# Fitting an antibody to an aromatic, charged helix on a sulfur relay protein

The target is a sulfur relay protein of the TusE/DsrC/DsvC family from Pseudomonadota, which helps pass sulfur from one protein to another. The binder is an antibody Fv, with one heavy and one light variable domain.

The site poses a mixed chemical problem. Its helices put aromatic rings next to positive and negative side chains, and a nearby loop adds a proline-containing, mostly greasy patch. A binder must cover the rings, answer the charges, and avoid burying polar groups that find no partner. How can one set of loops do all three?

Every structure and every effect on binding here is computed, by a model that predicts the complex and scores its interface; nothing has been measured.

Target sequence: MSEARATADTLLIEGTEYRLDQGGYLLDSSCWTKGFAEAMAVKESLQLNPEHWQLIEFARNHYFRYDDTPAMRVLVKWTRKQFGNENGNSRYLYRLFPEGPGKQLSLLAGLPKPVSCI

Starting binder, heavy then light: VH: EVQLVESGGDLVKPGGSLKLSCAASGFTFSSYAMSWVRQTPDKRLEWVATIYRREGFVYYPDTVKGRFTISRDNAKNTLYLQMSSLKSEDTAMYYCTRADKKGGALTGAMDYWGQGTSVTVSS VL: NIMMTQSPSSLAVSAGEKVTMNCKSSQSLLFGDDGKNYLAWYQQKPGQSPKLLIYWASNRYSGVPDRFTGSGSGTDFTLTISSVQTEDLAVYYCHQGFYEPPWTFGGGTKLEIK

In silico complex, binder last:
């Protein structure tokens, strides 16, 4: 038998149940909605701005293409392209995601826990 | 050489359960996303489940969600599909497939398919 | 959900003739970040499993003969067989693997050789 991730918590948003693992990450990334991201932003004490939404979309697209969450280097490179050279750095990403860009981005984007990266 | 060999297909009654297996060889199994695709008697192909490299990250279409569970055992190089609450619409040839990738990126295609295992759901 | 429509549903040609078959998606399969169209073509010969012919709309998979050419972008895609051989008798399926599930197949085009 394989070791499937178990439901440790749920979020109920407008009649839709979202199952979370022990770390609070969404179990089924294909069930993700903007409403889920907004609810997670409240739990993370974040106010989502357009840059947050663009990074969320990027992270989701990256995950489904590479079967992996984006590493910090990938986030920095993409941010530089999208938001300009002044913002293409980890300091900018930590301003958007104070508790850790990899962690918080995956929570908001409904992706799995990042593998041992920054 | 890549090989995918499915087994476990059978005749079952509606409401029944069945577990399919796929033995993989010739590649690093743990490095690939894997899927099940079925072909119904009218020859239409339908994606039914995908599991990414990390166990527990699985995806299903609405037609089987809640009834089917994909899983993998990387130590045994084996992919599984647990089917329950089977319906006549689930009658199909079930194929084990490997996700194609180029430069680390999934192309969205399935580059290797097993021979299939036949599931018939009938009274 | 992205719907995939193939046409024609069947056709018959003589060996050596050129064959064109079409696949249309209900949404664009072109991903702007990488410039790739997430469209694949499969060949299924009688009694066999599907085999991958084309990925990313126009890239031939390893071992696929040069007579198979994929083209198109966005929502309209074409598989062309430049000089059909008797062994090309098969059903051809298009498939979208656009980044997020669900992933869907076209209904197939059956190619017969007369």

Residues are numbered sequentially along each chain, not by an antibody scheme. Each trial alters the current lead, the best design so far, and a mutation is carried forward only if its trial produces a new lead.

On the target, Y63, F64 and Y66 supply rings, R60 and R65 positive charge, and D67 and D68 negative charge. The loop patch includes L111, P112 and V115.

## CDR-H3 and CDR-L3 over the helix

What happens when heavy L106 in CDR-H3 becomes tyrosine, L106Y? The leucine packs on target R65 and shares a backbone-to-backbone hydrogen bond with it. The mutation is favored by the calculation, and heavy Y106 joins the current lead. The tyrosine keeps both R65 contacts and adds packing and a hydrogen bond to target D67. A likely reason is that tyrosine offers both a broad ring and a polar hydroxyl, where leucine is only greasy.

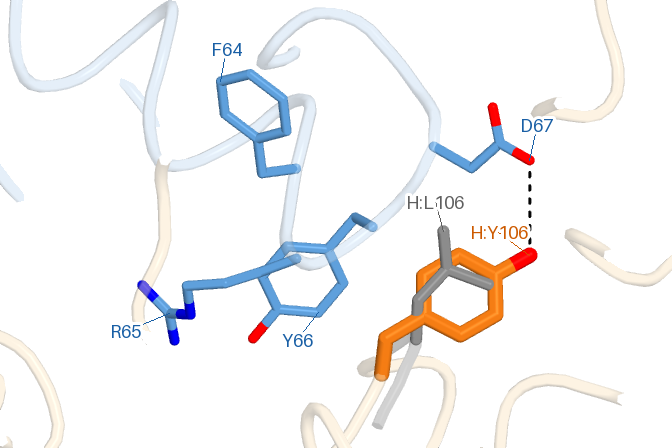
Heavy L106Y near target F64, R65, Y66 and D67, with the old side chain in gray, the new one in orange and the target's residues in blue. Dashes in these pictures mark polar contacts in a single prediction; some don't hold up in repeat predictions, and the text doesn't count them.

Does light E100 in CDR-L3 need its charge? In E100Q, glutamine replaces a glutamate that forms a salt bridge with target R60 and packs on F64. The score barely distinguishes the two, so the current lead keeps E100. Glutamine still packs on F64 and trades the salt bridge for a hydrogen bond to target N61. Perhaps one polar contact roughly makes up for the other.

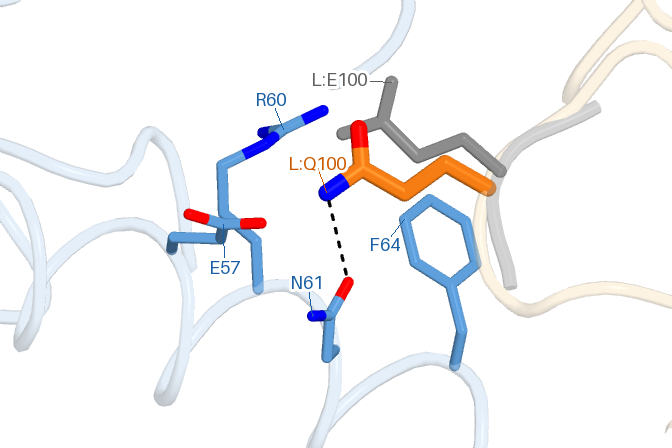
Light E100Q beside target E57, R60, N61 and F64.

## CDR-H2 and CDR-L1 at the two edges

Can a small acid stand in for the ring at heavy position 52, in CDR-H2? The mutation is Y52D, and the tyrosine packs on target F64 and D67. By the score the aspartate is far inferior, and Y52 stays. The binder settles into a different predicted pose, in which D52 touches only F64, so contacts can be compared only loosely. Losing the ring's surface is a plausible cause, and a negative charge is also a poor match for a site that holds D67.

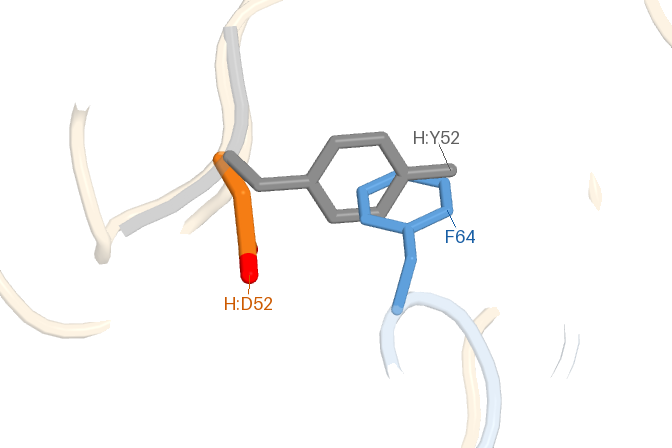
Heavy Y52D near target F64, with the old binder laid onto the new pose.

What does a charged side chain do at light G32, in CDR-L1? The glycine has no steady contact with the target, and the mutation is G32E. It is disfavored by the calculation, and the glycine remains. E32 makes no steady contact either, so nothing it touches explains the result. Nearby, light D33 loses its packing on target W78 and a backbone hydrogen bond to K81, which may be part of the cost, while heavy R54 gains packing on V115.

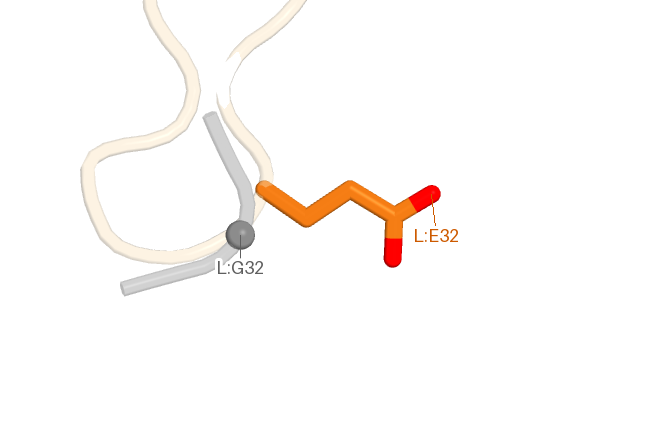
Light G32E, with no target residue close enough to be drawn.

What if two CDR-H2 residues shrink together? This trial combines heavy R54N and F57L. R54 forms a salt bridge with target D68 and packs on P112; F57 packs on S29, Y63, L111 and P112. The pair is heavily disfavored by the calculation, so both original residues stay. The model cannot place the new side chains with confidence, which leaves no new contacts to interpret. Both replacements are smaller, and the lost reach may matter, but the trial cannot divide the blame between them.

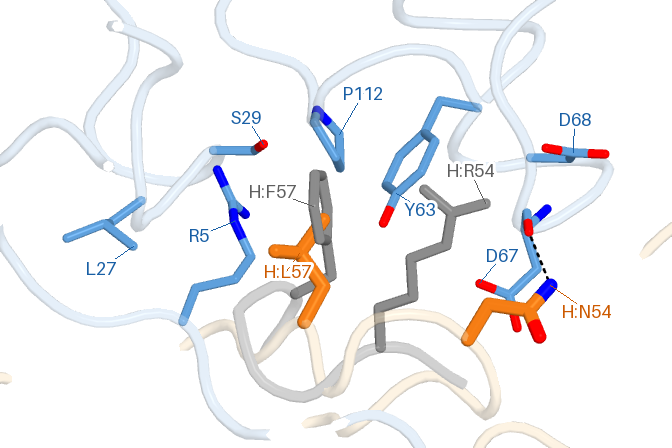
Heavy R54N and F57L near target R5, L27, S29, Y63, D67, D68 and P112.

If a negative charge is wrong for heavy position 52, is a positive one right? Y52R replaces the tyrosine that lies on target F64 and D67. The arginine is inferior by the score, and Y52 holds its place. Yet R52 looks busy: it packs on the same two residues, forms a salt bridge with D67, and its side chain hydrogen-bonds to the backbone of Y63 and F64. Elsewhere, heavy F57 no longer packs on L111, and heavy Y59 loses its hydrogen bond to S29. The added polar contacts apparently do not repay the loss of an aromatic ring.

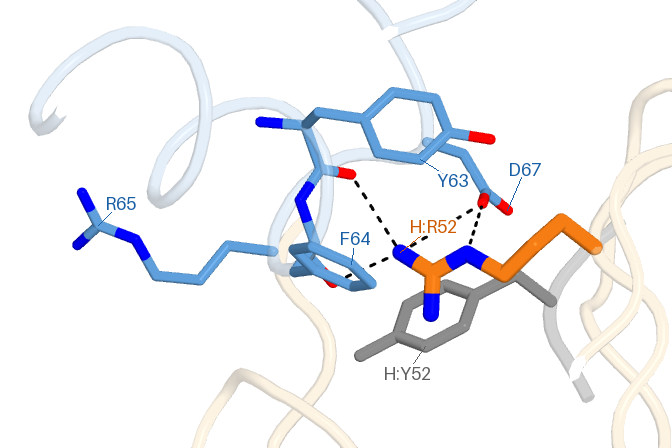
Heavy Y52R near target Y63, F64, R65 and D67.

How much is the hydroxyl of heavy Y59 worth? Y59F removes it from a CDR-H2 tyrosine that hydrogen-bonds to target S29 and packs on S29, S30 and F64. Here the calculation favors the mutation, and F59 enters the current lead beside Y106. The S29 hydrogen bond disappears, but all the packing survives. Heavy R54 also gains a side-chain hydrogen bond to the backbone of K113, and F57 now packs on F64. Burying a ring without a polar group to satisfy may simply be cheaper here.

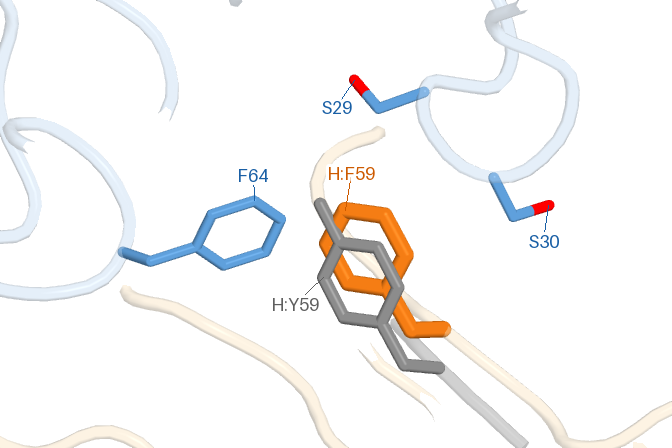
Heavy Y59F against target S29, S30 and F64.

## CDR-H3, and the aromatic residues of CDR-H2 and CDR-L3

Could another polar side chain do the work of heavy Y106? In Y106Q, glutamine replaces a tyrosine that packs on target R65 and D67, hydrogen-bonds to D67 and pairs with R65 through the backbone. It proves far inferior by the score, and Y106 stays. Q106 keeps the backbone pairing and the packing on R65, and its side chain reaches the backbone of F64, but contact with D67 is gone. Polarity without a ring seems not to be enough.

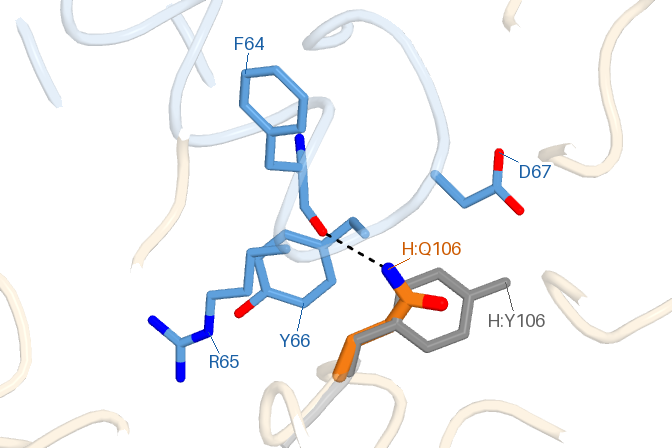
Heavy Y106Q near target F64, R65, Y66 and D67.

What if two aromatic residues are cut down at once, one on each chain? The mutations are heavy F57I and light Y99H. F57 packs on target S29, Y63, F64, L111 and P112, while Y99 packs on N61 and F64. Together they are disfavored by the calculation, and neither is kept. I57 holds only Y63 and P112, and H99 only N61. Heavy R54 also loses its contacts with P112 and K113, and heavy G56 its backbone pairing with S29. Reduced greasy surface is a fair guess, though the two effects cannot be separated.

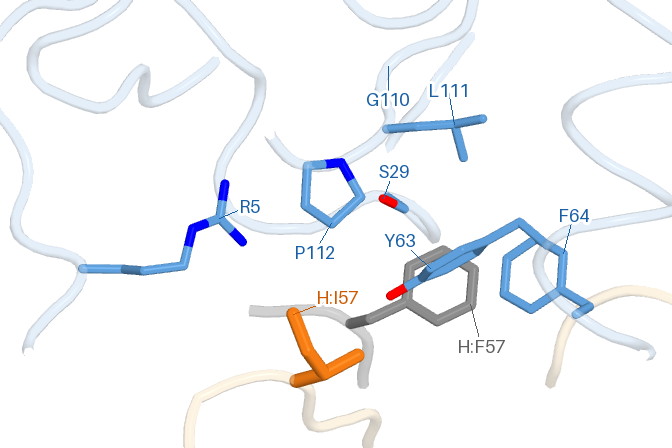
Heavy F57I near target R5, S29, Y63, F64, G110, L111 and P112.

Does heavy G104, in CDR-H3, have room for a side chain? The glycine only grazes target R65 and Y66, and the mutation is G104N. The score shows no real difference, so the glycine stays. N104 grazes the same two residues, which fits a position at the margin of the contact.

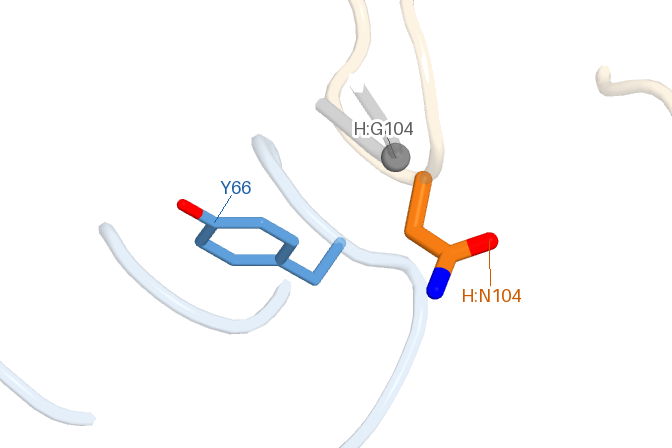
Heavy G104N near target Y66.

Can a larger ring on the light chain offset a smaller side chain on the heavy? This trial pairs heavy F57L with light Y99W. F57 covers target S29, Y63, F64, L111 and P112, and Y99 lies against N61 and F64. By the score, the combination is far inferior, and the lead is unchanged. W99 retains both of the tyrosine's contacts, whereas L57 keeps only Y63 and P112. Light W103 also stops packing on F64. The visible loss is thus greater at position 57, where leucine lacks the ring, but no trial of F57L alone confirms that as the cause.

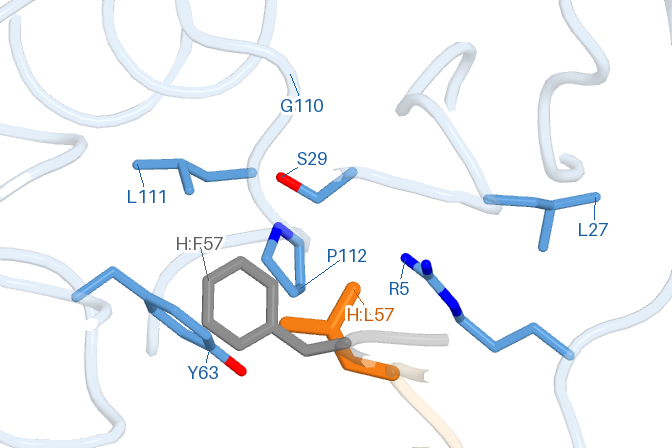
Heavy F57L near target R5, L27, S29, Y63, G110, L111 and P112.

## The CDR-H2 backbone and its neighbors

What does proline do in the middle of CDR-H2? V58P replaces a heavy-chain valine that makes only marginal contact with target D28 and S30. The calculation disfavors it, and V58 remains. P58 brushes a few more residues, L27 and S29 among them, and heavy Y52 even gains contacts with Y63 and F64. But the backbone pairing between heavy G56 and S29 is lost. Proline restricts the backbone, so a strand edge that pairs with the target may tolerate it poorly.

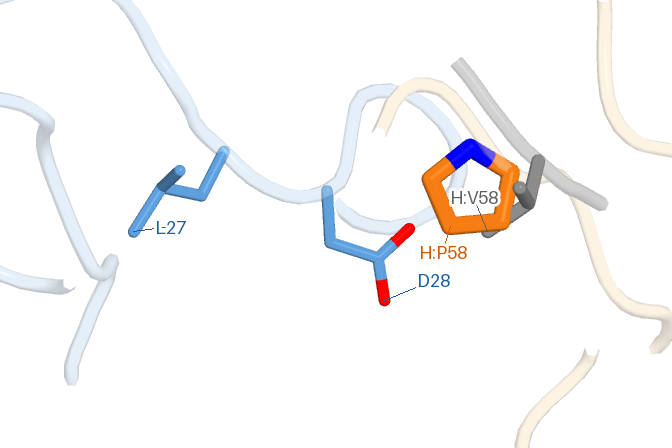
Heavy V58P near target L27 and D28.

Would a greasy side chain suit heavy R54, which faces the loop patch? The arginine packs on target P112, and its side chain hydrogen-bonds to the backbone of K113. The mutation is R54I. Isoleucine comes out inferior by the score, and R54 stays. I54 still packs on P112 but cannot replace the hydrogen bond, which is the simplest explanation.

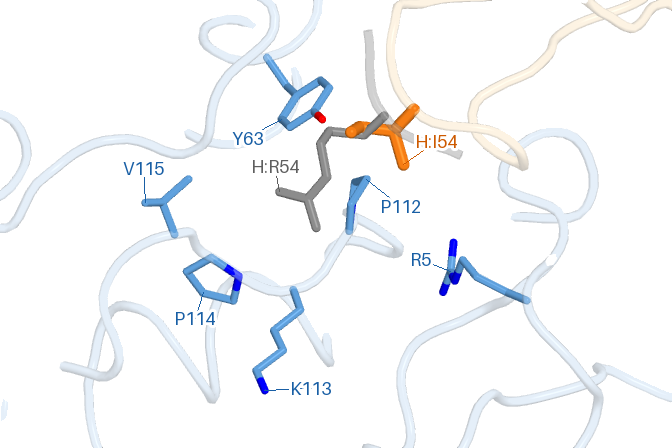
Heavy R54I near target R5, Y63, P112, K113, P114 and V115.

What if heavy position 52 keeps its ring but loses its hydroxyl, while a neighbor gains a side chain? The mutations are Y52F and G56N, both in CDR-H2. Y52 packs on target F64 and D67; G56 bonds to S29 through its backbone. The pair is superior by the score, and both mutations enter the current lead. F52 packs exactly where the tyrosine did. N56 gives up the S29 bonds and makes only light contact, but the backbones of heavy V58 and Y60 now hydrogen-bond to S29 and S30. That new backbone pairing may explain the gain, which belongs to the two mutations jointly.

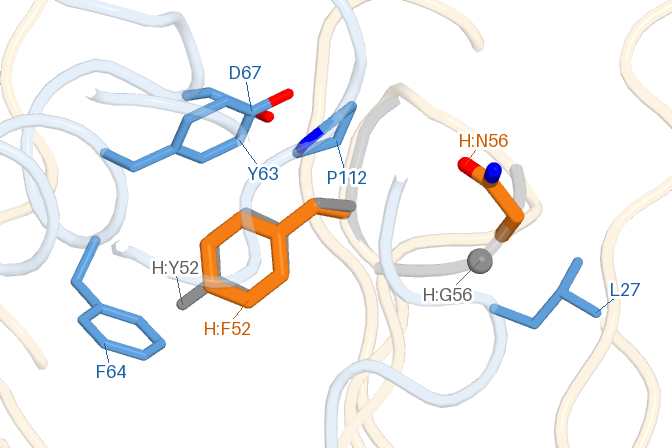
Heavy Y52F and G56N near target L27, Y63, F64, D67 and P112.

## CDR-H3 paired with CDR-L3 and CDR-H2

Is the ring of light Y99 needed at all? The trial makes light Y99P together with heavy G104N. Y99 hydrogen-bonds to target E57 and packs on N61, while G104 only skims R65 and Y66. The outcome is a near tie by the score, and the lead does not change. P99 loses E57, keeps N61 and adds packing on R65; N104 behaves like the glycine. This edge of the light chain appears forgiving, unless two opposite effects happen to cancel.

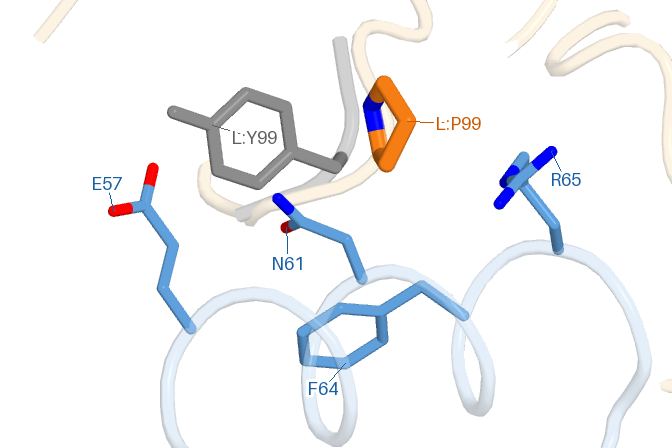
Light Y99P near target E57, N61, F64 and R65.

Does the hydroxyl at heavy position 52 matter now that the surroundings have changed? Here F52Y restores it, and D100Q changes a CDR-H3 residue with no steady target contact. F52 packs on target F64 and D67. The combination is disfavored by the calculation, and F52 and D100 stay. Y52 packs on the same residues, and Q100 still touches nothing steadily, but the backbone bonds from heavy V58 and Y60 to S30 disappear, as does light W103's packing on F64. The restored hydroxyl may be unwelcome, though D100Q could share the blame.

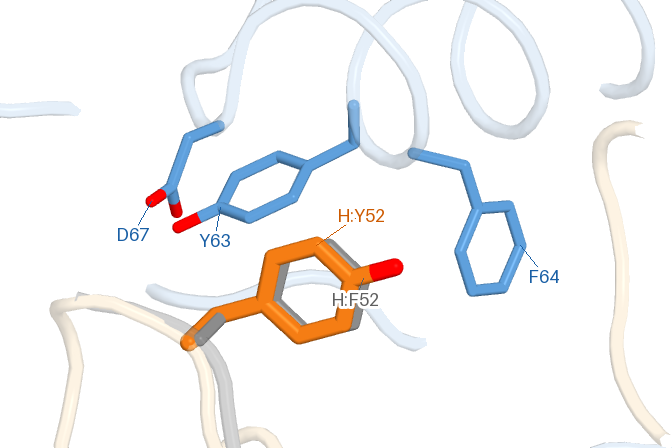
Heavy F52Y near target Y63, F64 and D67.

## The whole interface

The best design overall is the lead that carries heavy L106Y, Y59F, Y52F and G56N. By the score it is far superior to the starting binder, and its predicted interface is confident.

Final binder, heavy then light: VH: EVQLVESGGDLVKPGGSLKLSCAASGFTFSSYAMSWVRQTPDKRLEWVATIFRRENFVFYPDTVKGRFTISRDNAKNTLYLQMSSLKSEDTAMYYCTRADKKGGAYTGAMDYWGQGTSVTVSS VL: NIMMTQSPSSLAVSAGEKVTMNCKSSQSLLFGDDGKNYLAWYQQKPGQSPKLLIYWASNRYSGVPDRFTGSGSGTDFTLTISSVQTEDLAVYYCHQGFYEPPWTFGGGTKLEIK

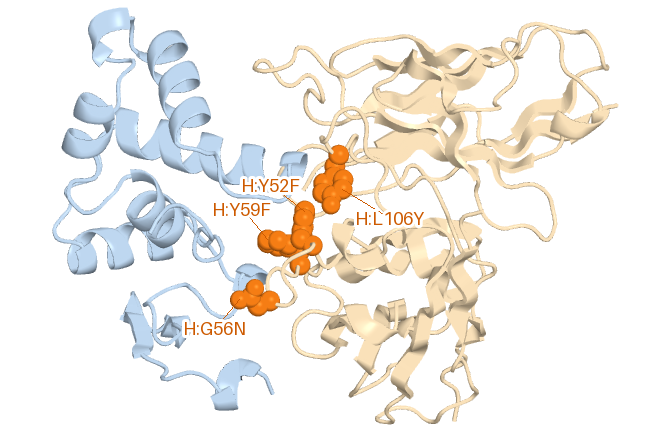
The whole final complex, with the target in pale blue, the binder in pale orange, and the side chains that differ from the start as orange spheres.

## What this target wants from a binder

The predictions favor aromatic residues on the heavy chain over the helix. Position 106 wants a tyrosine, which is better than leucine and much better than glutamine. Position 52 wants a ring, since aspartate and arginine both lose; phenylalanine looks better than tyrosine, but it was never tested alone. Position 59 prefers phenylalanine to tyrosine. So a hydroxyl seems to help where it meets D67, and not beside S29 and S30.

At the loop patch, keep arginine at heavy 54, where it can both pack on P112 and form polar contacts; isoleucine does only the first. Keep phenylalanine at heavy 57 as well. Every trial with leucine or isoleucine there fares worse, though always alongside another mutation.

Protect the CDR-H2 backbone where it pairs with S29 and S30, and avoid proline at heavy 58. On the light chain, avoid glutamate at 32. Position 100 accepts glutamate or glutamine, and 99 seems tolerant of proline, while heavy 104 accepts glycine or asparagine.

Other contacts are predicted but untested by mutation: heavy R53 with D67, light D34 with R65, and light F31 on N61 and R65. They are sensible to preserve. The general lesson is to cover the rings with rings, answer charge where it is exposed, and not assume that one more polar contact improves predicted binding.